# Substitutions in a nanobody designed against a Psychrosphaera regulator

The target was a helix-turn-helix transcriptional regulator from Psychrosphaera, possibly a single domain of it.

Target sequence: MMLLINPDHLSKREKEVYSHIIQGRSQKEIADKLYICIRTVKFHCGNIYQKLKVKNKIDLIKQINLMEQSDIKQIRIAESGPKFR

Starting nanobody, numbered sequentially along the chain: QVQLVETGGGLVQTGGSLRLSCKASGRIDFLFSTGWFRQAPGKERDFVAKIFTASGRTTYADSVKGRFTISRDNASNMVYLLMNNLKPEDTAVYYCAARDIFTTSRSGEEAYNYWGQGTQVTVSS

Backbone model:
Amino acid sequence: MMLLINPDHLSKREKEVYSHIIQGRSQKEIADKLYICIRTVKFHCGNIYQKLKVKNKIDLIKQINLMEQSDIKQIRIAESGPKFR
Amino acid sequence: QVQLVETGGGLVQTGGSLRLSCKASGRIDFLFSTGWFRQAPGKERDFVAKIFTASGRTTYADSVKGRFTISRDNASNMVYLLMNNLKPEDTAVYYCAARDIFTTSRSGEEAYNYWGQGTQVTVSS
């Protein structure tokens, strides 16, 4: 598998924060949605980036885009067989 | 933790159209992709179309490109499959399926954690 990150190691709270990050929400929006302070959101983001082995939000989004491209390539390879045409 | 319910299947004549709907509920914020698969009698289950949660990009099997359109309505958590110019070869049970973002070691059909009950589409000659 070409996946470069493994979100299974995230805690429940980290998964909640992660879902908001990939939806494009700012740290302030995440804090408001989860009813926690911005400092706590920053702490969770740091843990998320460390556990997923990405540098920051930009790098995380880049890795998700790579996962999508890899998944697209896998579908195209599976469909090249005679049973689809 | 994710429930998928399909509707919209039925009987249609060759050249006709149908729209399948998939209602997703539960912890849907963690989905990586949602899509459609189909299984004809005596055949393996085949990929039809999918849409990525983050980007909204779509992917189609070659056999349905130009005829089928997958779309998503985020307000209602609905994923649709609009099927135009239907052929008898499209006859199958159609399944809505979803892959969460936490599935890292699987690909293809095996990557999909959540499945609907299936809806029958029959295209008559």

Every structure and effect described here was predicted, and no binding measurement was used.

Mutant 1. With F52V+R99F, the modelled interface deteriorated relative to the starting design, which remained the incumbent. Binder F52 in CDR2 had packed against target E68, D71 and I72, while R99 in CDR3 had formed a salt bridge with target D71. The mutant could not be placed with confidence. Valine has less reach than an aromatic ring and phenylalanine cannot pair with a carboxylate, so either swap may have contributed.

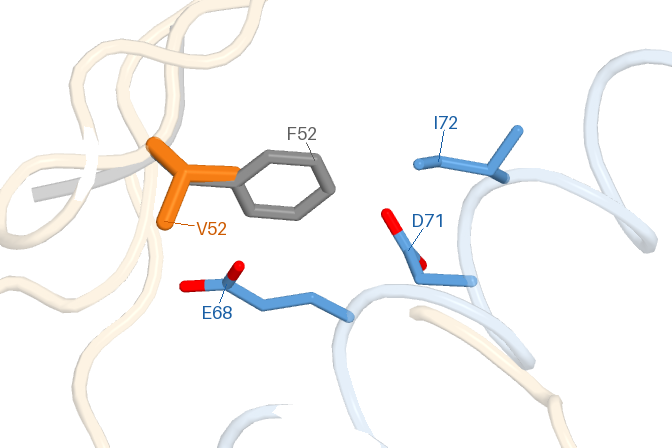
F52V near target E68, D71 and I72, with the mutant laid onto the earlier pose (old side chain gray, new one orange, target residues blue). Dashes in these pictures mark polar contacts in a single prediction; the text counts only contacts that most of the models share.

Mutant 2. F52Y+R99I improved the modelled interface and became the incumbent. Y52 kept the ring's packing and added a hydrogen bond to target D71, whereas I99 gave up the salt bridge and made no lasting contact. Binder D29 also gained contact with target S19, binder I101 with target I64, and binder S55 formed a backbone hydrogen bond to target E68. The salt bridge from position 99 was thus dispensable here, perhaps because the tyrosine hydroxyl offered D71 another partner.

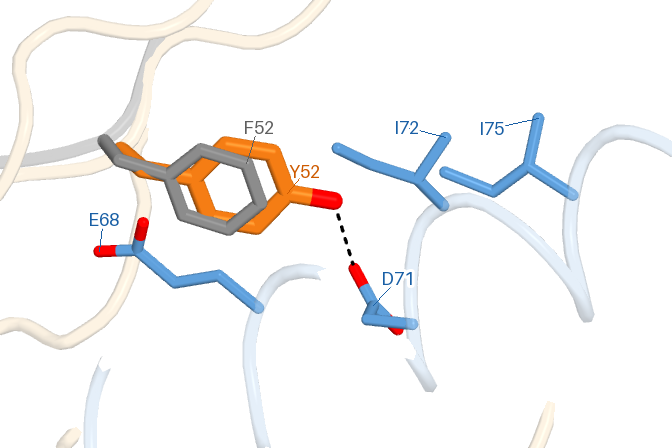
F52Y beside target E68, D71, I72 and I75.

Mutant 3. The modelled interface deteriorated with A54I+S55G, both in CDR2, and the pair was dropped. A54 had only grazed the target, whereas I54 packed against target I22, I61 and I64 and made a backbone hydrogen bond to E68. G55 kept its backbone bond to target E68 but lacked the serine's side-chain bond. Losing that hydroxyl, or loosening the loop with glycine, may have outweighed the added hydrophobic contact.

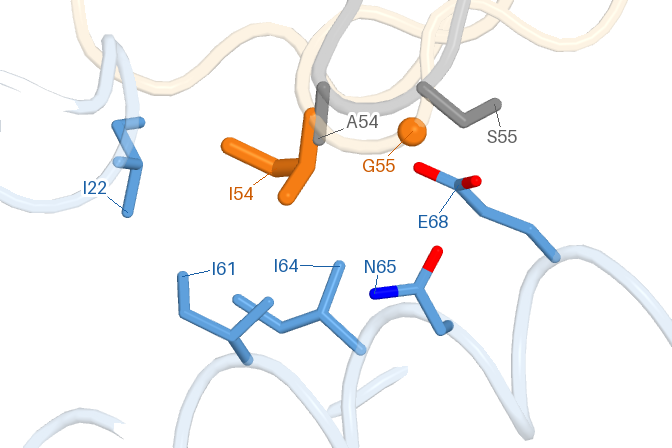
A54I+S55G near target I22, I61, I64, N65 and E68.

Mutant 4. Y52T+A54V caused a large deterioration of the modelled interface and was not kept. No reliable pose emerged. Threonine retains a hydroxyl but is probably too short to reproduce the tyrosine's packing along target E68, D71 and I72. The effect of enlarging the lightly engaged A54 could not be separated from this.

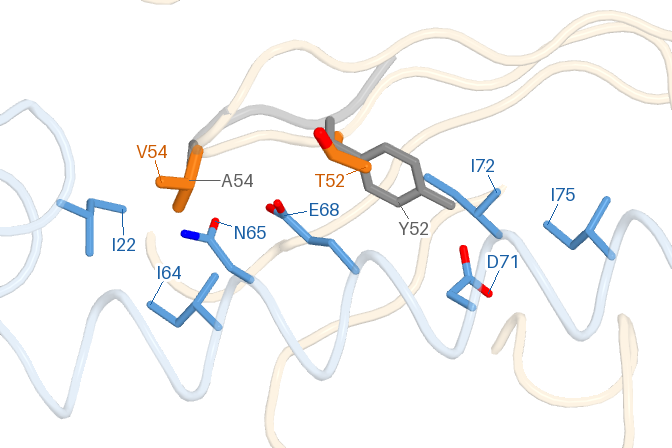
Y52T+A54V with target I22, I64, E68, D71 and I72 among the surrounding residues.

Mutant 5. Under D29L+K50I, the modelled interface deteriorated sharply, leaving the incumbent in place. D29 in CDR1 had rested against target S19, and K50 in CDR2 had paired with target D71 while packing on I75. The mutant had no dependable pose. With R99 already gone, K50I removed the remaining salt bridge to D71, a plausible cost, although leucine at the polar S19 site may also have mattered.

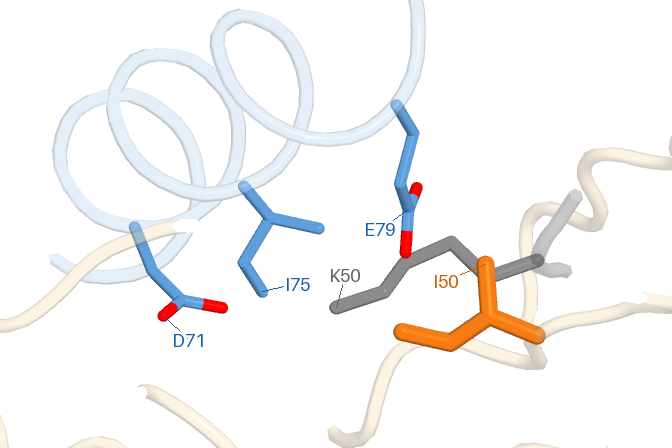
K50I beside target D71, I75 and E79.

Mutant 6. D29N+Y52D was discarded after the modelled interface deteriorated markedly. The binder's position became uncertain. Asparagine was a conservative change next to target S19, but aspartate at 52 removed the ring and would put a negative charge near target E68 and D71, making it the likelier cause.

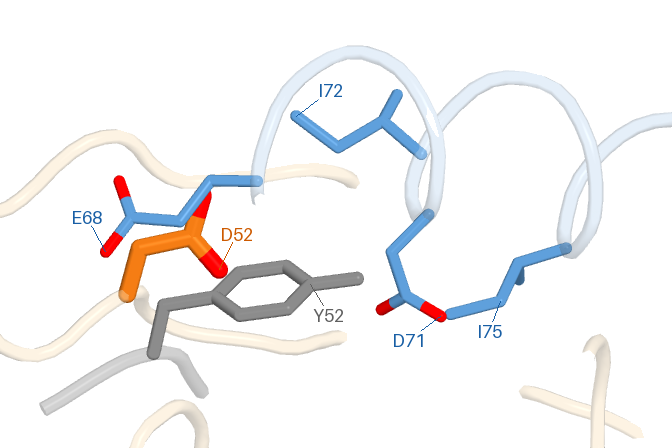
Y52D near target E68, D71, I72 and I75.

Mutant 7. F30Y+D100S improved the modelled interface and replaced the incumbent. In CDR1, F30 had packed on target K15 and Y18, whereas Y30 lay against S19 in a shifted pose. Neither D100 nor S100 in CDR3 held a steady target contact. Binder F32, T59 and I101 gained contacts with target M1, I72 and S19, respectively. Binder D29 lost its packing on target S19, and F32 its packing on target D71, while binder R27 was no longer close to the like-charged target K15. The benefit may have come from this overall reseating and could not be assigned to one swap.

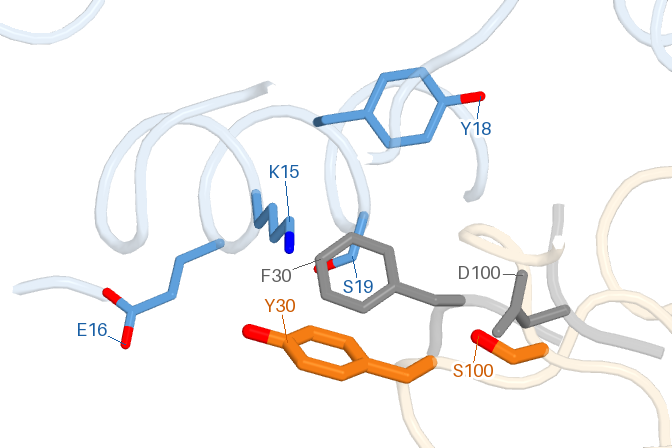
F30Y+D100S with target K15, E16, Y18 and S19.

Mutant 8. With I28T+D29S in CDR1, the modelled interface improved, and this mutant became the incumbent. Position 28 had no persistent target contact before or after. D29 had by then only brushed target S19 and Q23, whereas S29 hydrogen-bonded to S19 and made a backbone hydrogen bond to Q23. Binder T53 also packed on target Q23, and binder S55 gained a backbone bond to target E68. A small hydroxyl side chain seemed to suit this polar stretch of helix, although T28 may have helped indirectly.

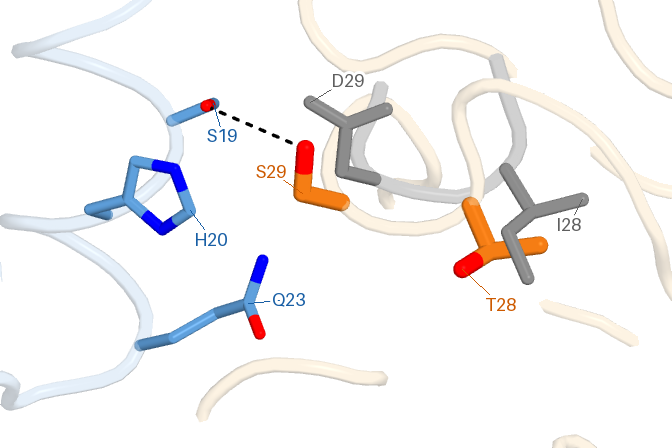
I28T+D29S near target S19, H20 and Q23.

Mutant 9. Y52G+S55A led to a severe deterioration of the modelled interface and was set aside. No trustworthy pose was found. Together the swaps removed the ring lying on target E68, D71 and I72 and the hydroxyls bonded to D71 and E68, probably depriving CDR2 of much of its hold.

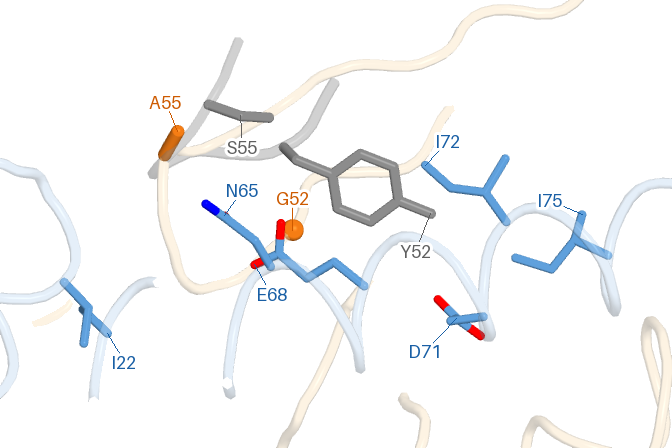
Y52G+S55A with target E68, D71, I72 and neighbouring residues.

Mutant 10. The modelled interface deteriorated with S29E+S107G, so the incumbent stood. E29 kept the backbone bond to target Q23 but merely packed against S19, without the serine's hydrogen bond. In CDR3, G107 lost the faint contact of S107 with target M1, and binder T53 no longer packed on target Q23. The result fitted a preference for serine at 29, although the glycine may have shared the cost.

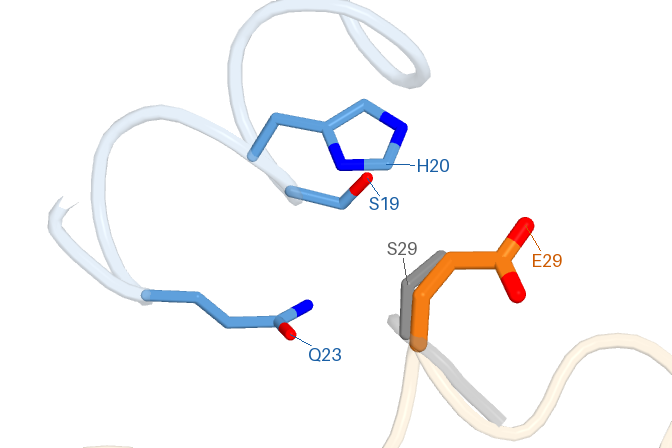
S29E beside target S19, H20 and Q23.

Mutant 11. For T53R+R106S, the modelled interface deteriorated greatly, and neither swap was retained. T53 in CDR2 had packed on target Q23, and R106 in CDR3 had made a backbone-to-backbone hydrogen bond with target M1. The mutant lacked a credible pose. Arginine may have been too bulky at 53, and since serine could in principle keep a backbone bond, any effect at 106 was not explained by that contact alone.

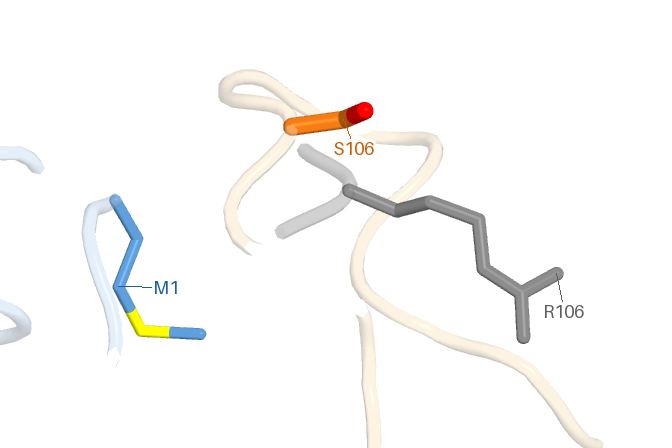
R106S next to target M1.

Mutant 12. A54Y+R106V brought a steep deterioration of the modelled interface and was not carried forward. Y54 reached target I22, I61 and I64, but V106 lost the bond to M1. Although binder F102 gained packing on target I5, binder S29 lost its backbone bond to target Q23, T53 its packing on Q23, and I101 its packing on target S19. As in mutant 3, filling the hydrophobic patch came with losses elsewhere, possibly because a larger residue at 54 displaced the neighbouring loops.

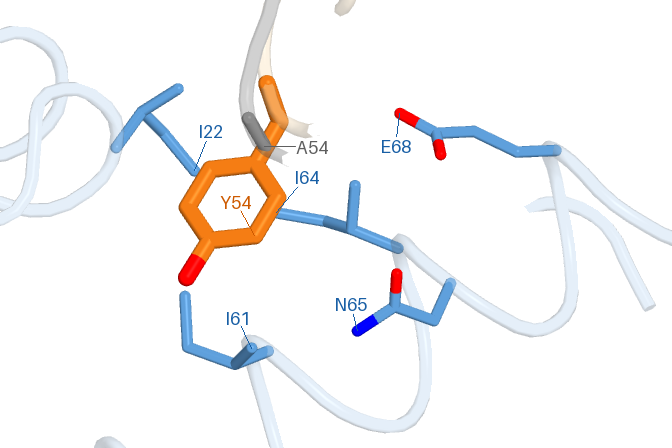
A54Y near target I22, I61, I64, N65 and E68.

Mutant 13. With F32Y+R106Y, the modelled interface again deteriorated substantially, and the incumbent was kept. F32 in CDR1 had packed on target M1, M67 and E68. Y32 stayed against E68 and hydrogen-bonded to its backbone but left both methionines, while Y106 exchanged the bond to target M1 for packing on L3. Binder S29 lost its bond to target S19, and binder K50 and T53 lost their packing on target I75 and Q23, respectively. An added hydroxyl may have suited the methionine surface poorly, though its effect was not isolated.

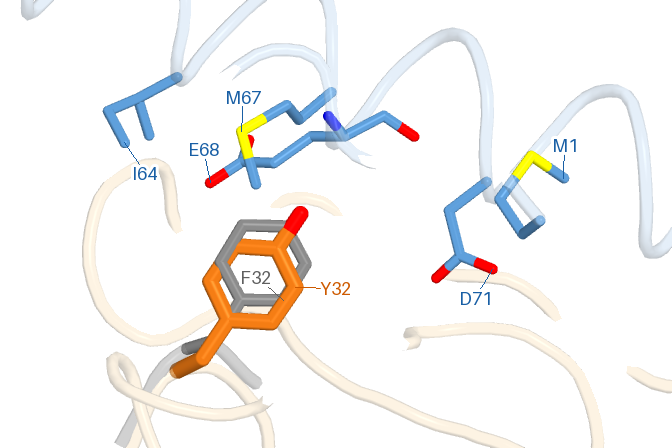
F32Y with target M1, I64, M67, E68 and D71.

Mutant 14. F32I+S55N was rejected because the modelled interface deteriorated heavily. The pose was left unresolved. Isoleucine kept position 32 hydrophobic but lacked the flat ring that had spanned target M1, M67 and E68. Asparagine can donate hydrogen bonds, but its geometry may not have matched the serine's fit to target E68.

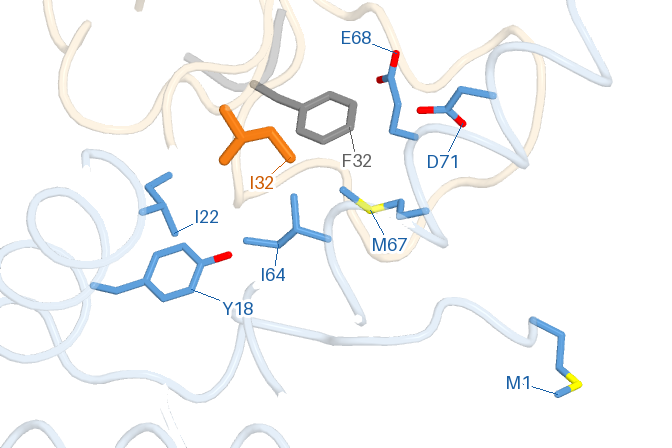
F32I near target M1, M67, E68 and surrounding residues.

Mutant 15. A large deterioration of the modelled interface followed R57E+T104A, which left the incumbent unchanged. R57 in CDR2 had formed a salt bridge with target E68 and packed on I72, whereas T104 in CDR3 had scarcely touched target L3. No firm placement was obtained. The charge reversal was the more probable cause, since it would turn attraction to E68 into repulsion.

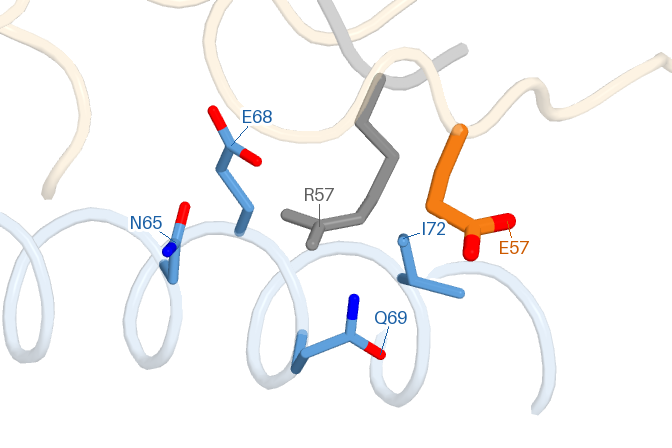
R57E beside target N65, E68, Q69 and I72.

Mutant 16. Y52R+S105N made the modelled interface deteriorate strongly and was not adopted. The mutant could not be positioned reliably. S105 in CDR3 had only skimmed target M1 and L3, so the loss of Y52 seemed more important. Arginine complements the charge of target E68 and D71, but it may have failed to replace the ring's packing or crowded the binder's own K50 and R57 with positive charge.

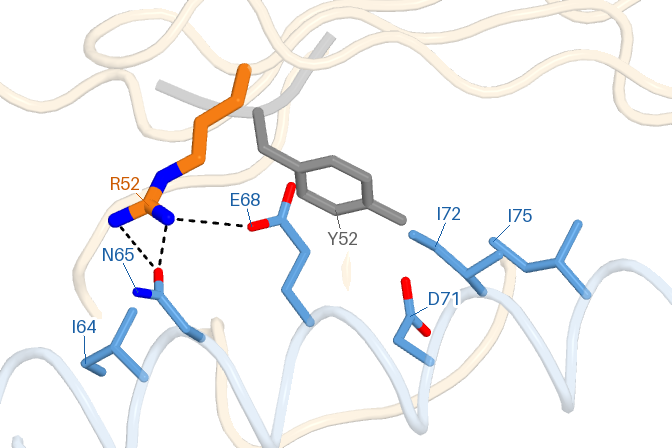
Y52R with target E68, D71, I72 and nearby residues.

The best design was mutant 8, which carried I28T+D29S+F30Y+F52Y+R99I+D100S. Its modelled interface was greatly improved over that of the start, although it was predicted with only moderate confidence.

Final nanobody sequence: QVQLVETGGGLVQTGGSLRLSCKASGRTSYLFSTGWFRQAPGKERDFVAKIYTASGRTTYADSVKGRFTISRDNASNMVYLLMNNLKPEDTAVYYCAAISIFTTSRSGEEAYNYWGQGTQVTVSS

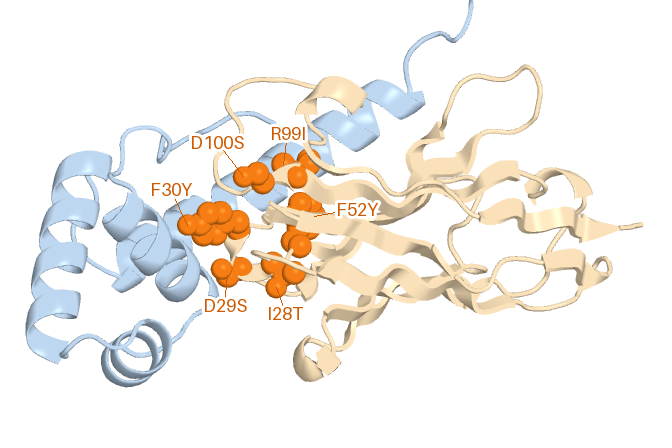
The final complex, with the target pale blue, the binder pale orange and side chains that differ from the start as orange spheres.

Because all swaps were made in pairs, the preferences at single positions remain inferences. Along the target helix bearing E68, D71, I72 and I75, the predictions favored an aromatic residue at binder position 52, preferably tyrosine bonded to D71. Around it they favored positive charges at binder K50 and R57, paired with target D71 and E68, a serine hydroxyl at 55 for E68, and phenylalanine at 32 against target M1 and M67. On the helix bearing target K15 to Q23, they favored a small hydrogen-bonding serine at binder position 29, with Y30, T53, I101 and F102 supplying packing. Binder R27 paired with target E16, and R106 held target M1 through the backbone.

The predictions disfavored every mutant with a non-aromatic residue at 52, a larger residue at 54, or a replacement of F32, K50, S55, R57 or R106. They argued against placing acidic side chains opposite target E68 and D71, and against gaining hydrophobic contact at the expense of established hydrogen bonds.